# Side-chain edits in a minibinder against a TfoX C-terminal domain

The target was a TfoX C-terminal domain-containing protein from Betaproteobacteria.

Target sequence: MTTTTTNTTTTPTPIERTPNIGPTLASELRGVGIDSLEALMRVGFWDAWLQLRRVNPERDGVPACLALAGAVAGVRWNHLPPRVRADIRQRVKAART

Starting binder sequence: SREEESARLLSELIPILLKNFDKLSEEEKKQVIDFLKDVAKRKIIDVLQSGGVYPVYLYDKNGRVVMWVIRINEKGFPSIYYYVIN

In silico complex, binder last:
């Protein structure tokens, strides 16, 4: 019997196992239908954040949005360039108004 | 192969990054230079072969900041994902 592995599909990374994503944020993401890192990458960090805000308008968005951006970038959020972090903070603050 | 696909993707990306190099901020020029050094050292190919992720951050000519994320997609092929920062 010849076992040939031609499958290039990878198993989705559960959102709970995604770096930067703590238990509370993971639960919120699942609540809006984002259950894997791969889904987050397809949706994008900003649109994902907007979905979270729609469900919970009182959630302070800056730490969560930074965590989402770090997750799609494959880095811890505090390793995002300082200019990128500042731009995200500004974008979140502008969206509140 | 994954290595060949990664090399092809990088060869397509390099001209795009260099097209507006002179108009980049000094910080963005450094990011592009570091990217080119990592290409020359084979670091990006090695990262992609290990399933890792390589982000690149650039301002466009309109002042928008875009994050280009190079990684292996769900089908096992190297891809670039684009995220608008501001």
């Amino acid at each position: 019997m010849t076992t040939t592995t031609t499958n290039t599909t990878t198993t989705p990374t559960p959102i709970e196992r995604t770096p930067n994503i703590g238990p509370t944020l993971a639960s919120e993401l699942r609540g809006v239908g984002i259950d894997s890192l791969e889904a987050l990458m397809r949706v994008g960090f900003w649109d994902a954040w907007l979905q979270l805000r729609r469900v919970n308008p009182e959630r302070d968005g800056v730490p969560a949005c930074l965590a989402l951006a770090g997750a799609v970038a494959g880095v811890r959020w505090n390793h995002l360039p300082p200019r990128v972090r500042a731009d995200i903070r500004q974008r979140v603050k502008a969206a509140r108004t | 192969s994954r290595e060949e696909e990664s090399a092809r993707l990088l060869s397509e990306l390099i001209p795009i990054l260099l097209k507006n190099f002179d108009k980049l901020s000094e910080e963005e020029k450094k990011q592009v230079i570091d990217f080119l050094k990592d290409v020359a050292k084979r670091k990006i190919i090695d990262v992609l072969q290990s399933g890792g992720v390589y982000p690149v951050y650039l301002y466009d000519k309109n002042g928008r900041v875009v994050m280009w994320v190079i990684r292996i997609n769900e089908k096992g092929f190297p891809s670039i994902y684009y995220y608008v920062i501001n």

All complexes were modelled, and every binding outcome was a prediction rather than a measurement.

## 1. p.Tyr57Leu/p.Tyr59Leu

Relative to the starting design, p.Tyr57Leu/p.Tyr59Leu was predicted to bind far more weakly. On binder strand 2, Tyr57 had rested against target Leu80, Pro81 and Val84, while Tyr59 had packed against and hydrogen-bonded to target Arg83. The leucines lacked both rings and hydroxyls, and the variant could not be placed reliably. The starting binder remained the working design.

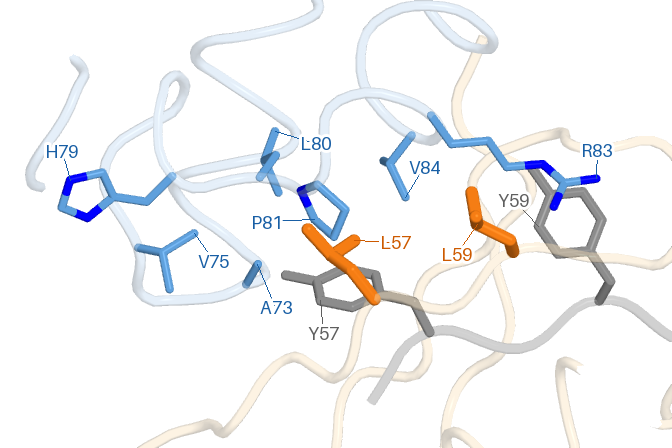
Edits p.Tyr57Leu/p.Tyr59Leu, overlaid on the earlier pose near target Leu80, Pro81, Arg83 and Val84, with old side chains gray, new ones orange and target residues blue. These views use one predicted model apiece and draw its polar contacts as dashes; the description keeps to bonds found in a majority of the models.

## 2. p.Ala7Lys/p.Pro55Ala

The pair p.Ala7Lys/p.Pro55Ala was expected to enhance affinity greatly and became the working design. Binder position 7, in helix 1, had no lasting target contact, and position 55 only grazed target Ala73 before and after. The pose shifted, however: binder Asp46 and Leu48 reached target Pro81, and binder Ile85 gained a backbone hydrogen bond to target Arg91, although some packing on target Gly74 and Leu80 disappeared. Removing proline may have relaxed strand 2, but neither edit was tested alone.

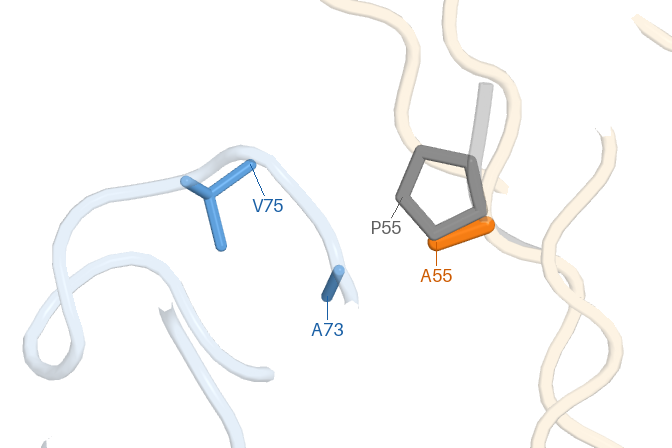
Edit p.Pro55Ala beside target Ala73 and Val75.

## 3. p.Arg71Asp/p.Asn86Lys

Predicted binding was much weaker with p.Arg71Asp/p.Asn86Lys, which was discarded. Binder Arg71, on strand 3, had lain against target Met41 and hydrogen-bonded to the backbone of target Ala71. The binder's terminal Asn86 had contacted target Asp87 and Arg91. No dependable pose emerged, perhaps because aspartate was unsuited to Met41 or lysine was repelled by Arg91.

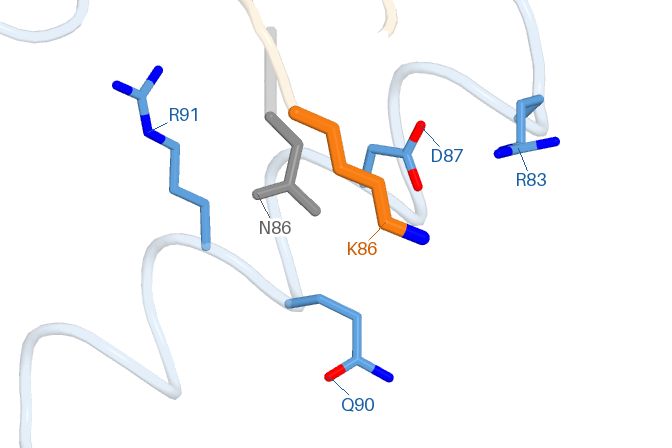
Edit p.Asn86Lys, overlaid on the earlier pose near target Asp87 and Arg91.

## 4. p.Arg71Ile/p.Tyr83Asn

Variant p.Arg71Ile/p.Tyr83Asn came out far behind in the prediction. Binder Ile71 still touched target Met41 but could not hydrogen-bond to target Ala71. On binder strand 4, Tyr83 had covered target Met41, Gly44, Phe45 and Val72 and bonded to the Met41 backbone, whereas Asn83 packed against and bonded to Phe45 alone. Uncovering this nonpolar patch plausibly contributed to the loss.

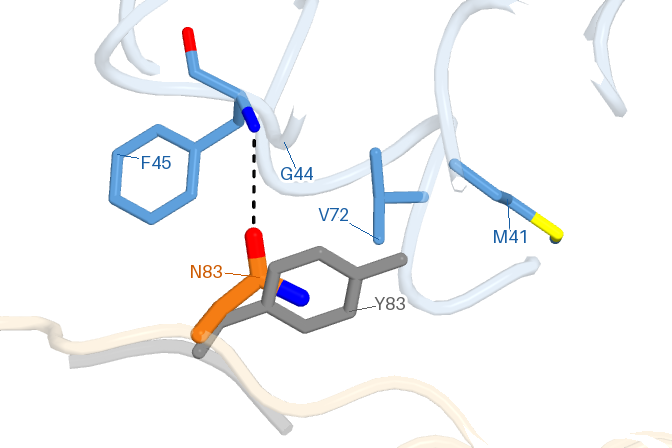
Edit p.Tyr83Asn among target Met41, Gly44, Phe45 and Val72.

## 5. p.Asn86His

The edit p.Asn86His left predicted affinity about the same and was not kept. The histidine still lay against target Asp87 but gave up the asparagine's hydrogen bond to that residue's backbone and its packing on target Arg91. These terminal contacts therefore seemed dispensable.

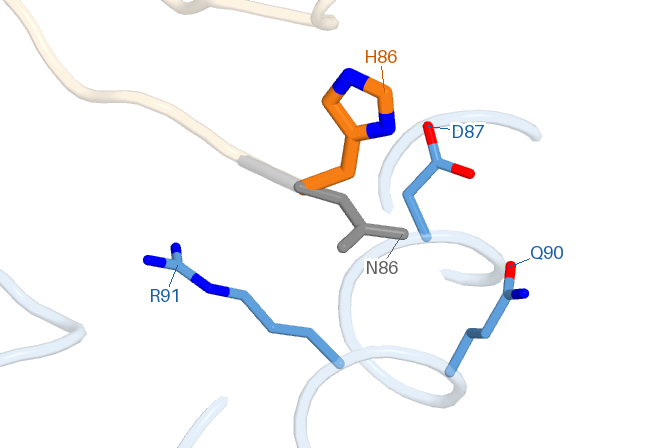
Edit p.Asn86His near target Asp87, Gln90 and Arg91.

## 6. p.Tyr57Arg

Alone, p.Tyr57Arg was predicted to weaken binding sharply. Binder Tyr57 had sat against target Pro81 and Val84, and with arginine the model found no convincing pose. A positive charge probably suited neither this nonpolar surface nor nearby target Arg83.

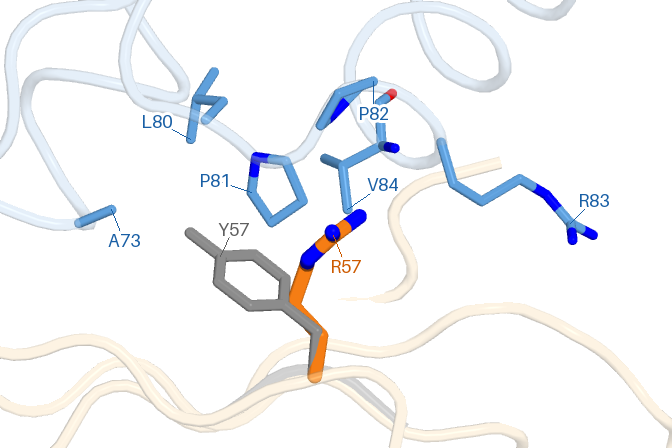
Edit p.Tyr57Arg, overlaid on the earlier pose near target Pro81, Arg83 and Val84.

## 7. p.Val65Asn/p.Arg71Gln

Together, p.Val65Asn/p.Arg71Gln were expected to reduce affinity substantially. On binder strand 3, Asn65 formed a hydrogen bond to target Asp87, which valine had only brushed. Binder Gln71 stayed against target Met41 but lost the bond to target Ala71, and binder Asn86 lost its bond to target Asp87 and its packing on target Arg91. The new hydrogen bond apparently did not compensate.

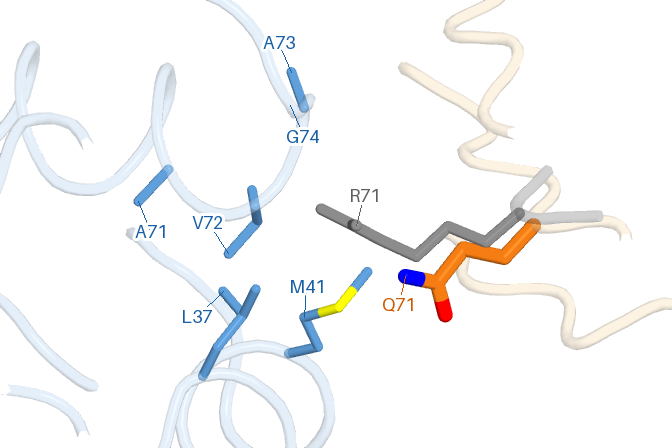
Edit p.Arg71Gln near target Met41 and Ala71.

## 8. p.Tyr57Phe

With p.Tyr57Phe the binder was predicted to bind more tightly, and this variant became the working design. The ring kept target Pro81 and Val84 and added target Leu80, suggesting that it fitted this hydrophobic surface better without a hydroxyl. Binder Ile45, Leu48 and Ala55 settled against target Pro81, Val75 and Ala73, respectively. The gain came despite lost hydrogen bonds from binder Tyr59 to target Arg83 and from binder Ile85 to target Arg91.

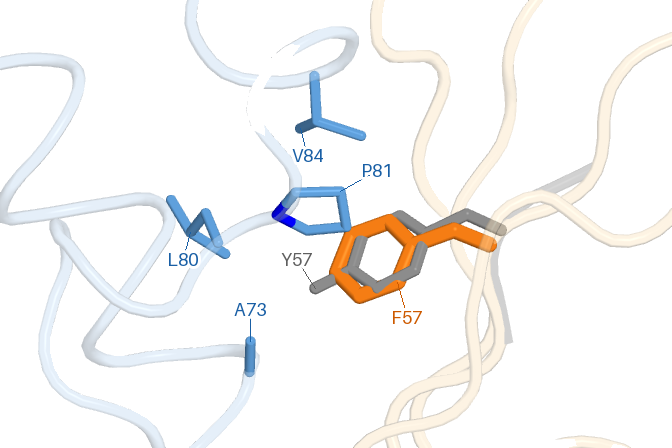
Edit p.Tyr57Phe beside target Leu80, Pro81 and Val84.

## 9. p.Arg71Lys/p.Ile85Tyr

Predicted binding was weaker for p.Arg71Lys/p.Ile85Tyr. Binder Lys71 formed a salt bridge with target Glu38 in place of arginine's packing on target Met41. In the binder's tail, Tyr85 kept target Phe45, left target Val84 and spread onto target Trp46, Asp87, Ile88 and Arg91, adding hydrogen bonds. Meanwhile, binder Val84 lost its backbone bond to target Arg91, and binder Arg64 approached that like charge. These rearrangements may have outweighed the wider contact.

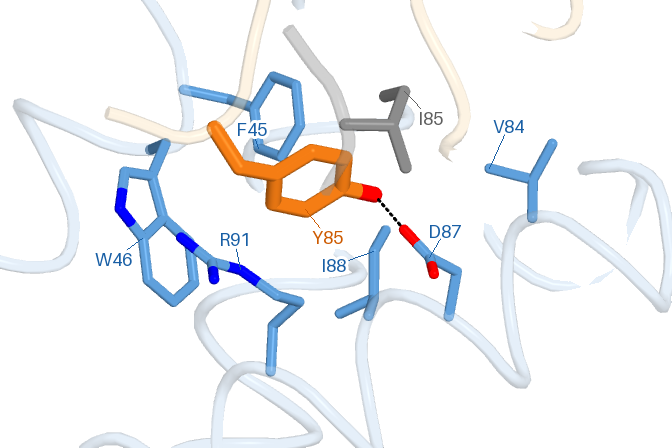
Edit p.Ile85Tyr, with the old binder overlaid on the new pose, near target Phe45, Trp46, Asp87, Ile88 and Arg91.

## 10. p.Leu48Phe/p.Ala55Ser

Variant p.Leu48Phe/p.Ala55Ser came out roughly level in the prediction and was set aside. On binder strand 1, Phe48 extended leucine's contact with target Val75 to target Pro81, while binder Ser55 added a hydrogen bond to the backbone of target Ala73. Binder Asp46 left target Pro81, so the larger ring may simply have redistributed the packing.

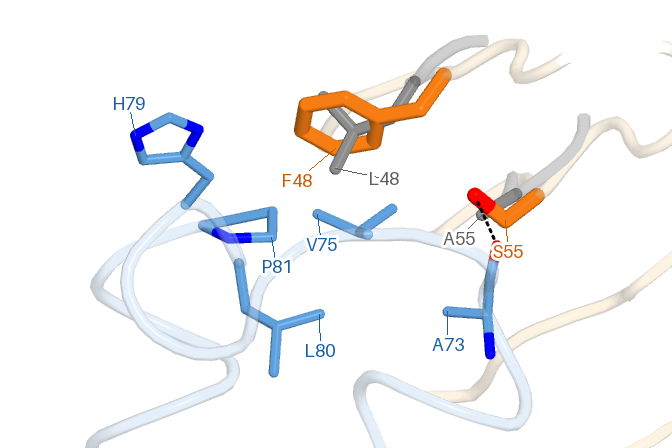
Edits p.Leu48Phe/p.Ala55Ser near target Ala73, Val75 and Pro81.

## 11. p.Glu74Arg

Reversing a charge with p.Glu74Arg was expected to leave affinity essentially unchanged. Binder Glu74, in a loop, had formed a salt bridge with target Arg42 in the starting design but had no persistent partner in the working design. Arginine found none either, which probably explained the tolerance.

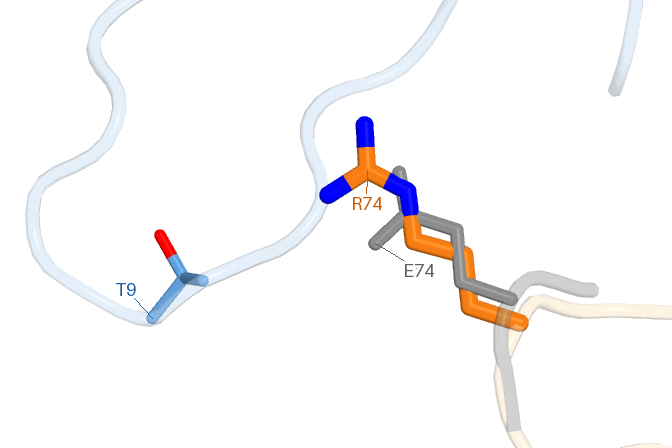
Edit p.Glu74Arg with target Thr9.

## 12. p.Val65Asp

Predicted binding was similar with p.Val65Asp. Where binder Val65 had made only glancing contact, aspartate formed a salt bridge with target Arg83 but also sat close to the negative target Asp87. Attraction and repulsion may have cancelled, and binder Ile85 also slipped off target Phe45.

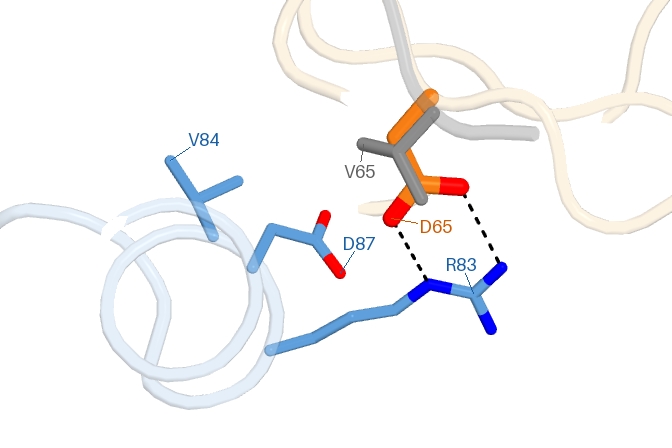
Edit p.Val65Asp beside target Arg83, Val84 and Asp87.

## 13. p.Ile45Leu/p.Ile85Tyr

The combination p.Ile45Leu/p.Ile85Tyr was predicted to weaken binding. On binder strand 1, Leu45 lay against target Arg83 instead of Pro81. Binder Tyr85 retained target Phe45 and Val84, reached target Ile88 and bonded through its backbone to target Arg91, while binder Val84 lost its own bond to that arginine. This exchange had also occurred in variant 9, hinting that tyrosine displaced the tail, although it was never tested alone.

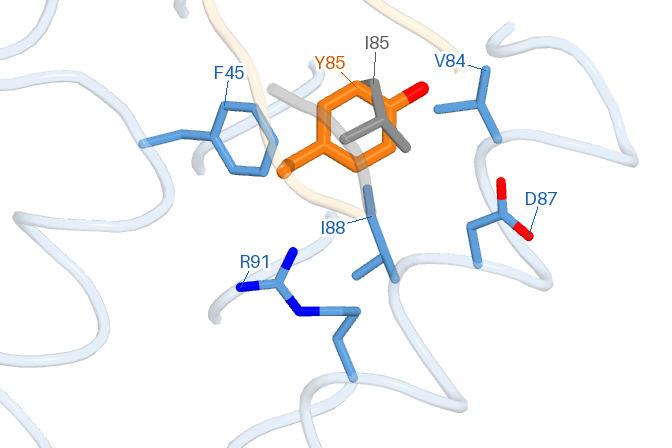
Edit p.Ile85Tyr near target Phe45, Val84, Ile88 and Arg91.

## 14. p.Val84Phe

The edit p.Val84Phe made little difference to predicted affinity. Binder position 84, on strand 4, hydrogen-bonded to target Arg91 through its backbone with either residue. The added ring found no target surface to cover and apparently contributed little.

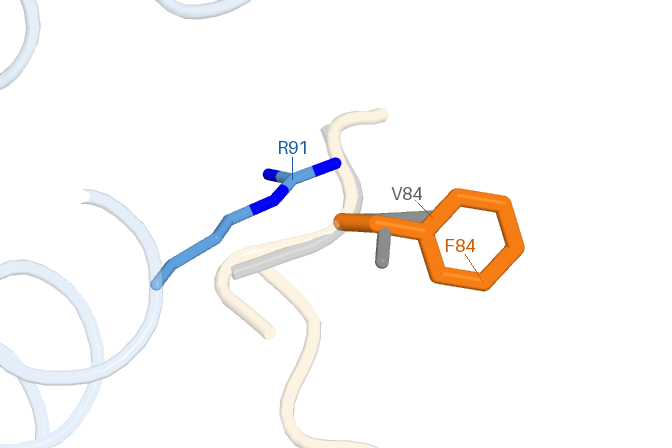
Edit p.Val84Phe beside target Arg91.

## 15. p.Phe57Tyr/p.Tyr81His

Variant p.Phe57Tyr/p.Tyr81His came out behind in the prediction. Restoring binder Tyr57 gave up target Leu80, and binder Leu48 and Ala55 lost their packing on target Val75 and Ala73, largely reversing variant 8. On binder strand 4, His81 touched target Met41 as tyrosine had. The reversion could account for the decline, leaving the effect of histidine uncertain.

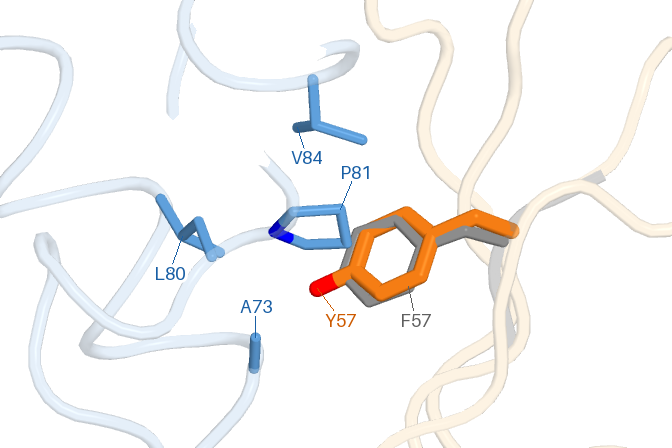
Edit p.Phe57Tyr near target Leu80, Pro81 and Val84.

## 16. p.Phe57Ala/p.Val84Tyr

With p.Phe57Ala/p.Val84Tyr, predicted binding was about as strong as that of the working design. Binder Ala57 lost target Leu80 and only skimmed target Pro81 and Val84, while binder Tyr84 kept the backbone bond to target Arg91. Binder Leu48 moved against target Pro81, and binder Tyr59 regained its bond to target Arg83. Neighbouring residues may have compensated, but the contacts did not fully explain why the ring could be spared.

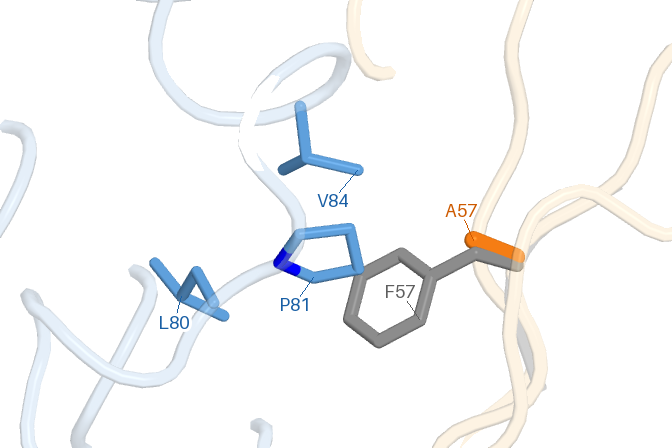
Edit p.Phe57Ala near target Leu80, Pro81 and Val84.

## 17. p.Glu74Tyr

The edit p.Glu74Tyr was predicted neither to strengthen nor to weaken binding appreciably. Like glutamate and arginine, tyrosine in this binder loop made no sustained target contact, and the working design was retained.

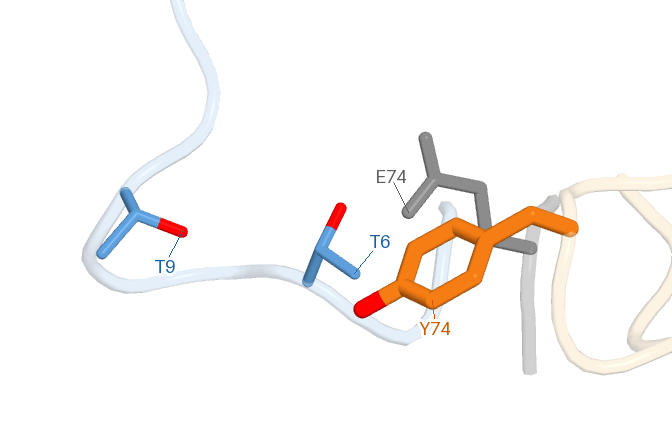
Edit p.Glu74Tyr with target Thr6 and Thr9.

## What the predictions favored

The best design was variant 8, carrying p.Ala7Lys/p.Pro55Ala/p.Tyr57Phe. It had a confidently modelled interface and was predicted to bind far more tightly than the starting design.

Final binder sequence: SREEESKRLLSELIPILLKNFDKLSEEEKKQVIDFLKDVAKRKIIDVLQSGGVYAVFLYDKNGRVVMWVIRINEKGFPSIYYYVIN

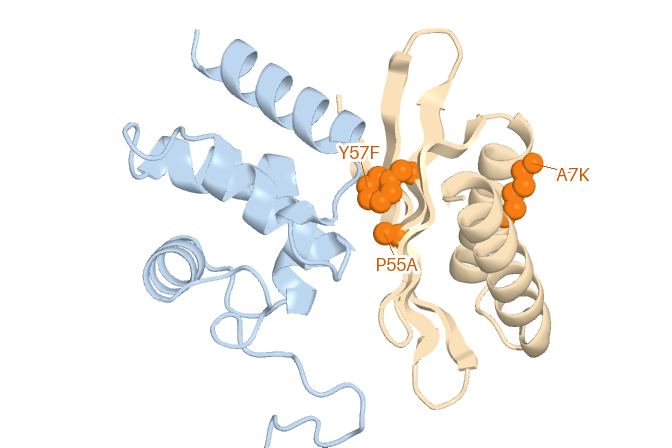
The final complex, with the target pale blue, the binder pale orange and side chains differing from the start as orange spheres.

The predictions favored a binder sheet covering two largely nonpolar regions. At target Leu80, Pro81 and Val84, they preferred an uncharged, nonpolar residue at binder position 57: phenylalanine surpassed tyrosine, and alanine was tolerated alongside Tyr84. Binder Ile45, Leu48, Ala55 and Met67 extended this packing across target Pro81, Val75 and Ala73, with binder Tyr59 against target Arg83. Around target Met41, Phe45 and Val72, they favored binder Tyr83, with its broad ring and hydrogen bond, supported by Val69, Tyr81, aliphatic Ile85 and the long side chain of Arg71.

Arginine at binder position 57 was clearly disfavored. Variants that replaced binder Arg71, Tyr59 or Tyr83, or placed tyrosine at 85, also fell behind, though always with a second edit present. Binder positions 74 and 84 accepted varied side chains, and extra polar contacts at the rim brought no predicted gain.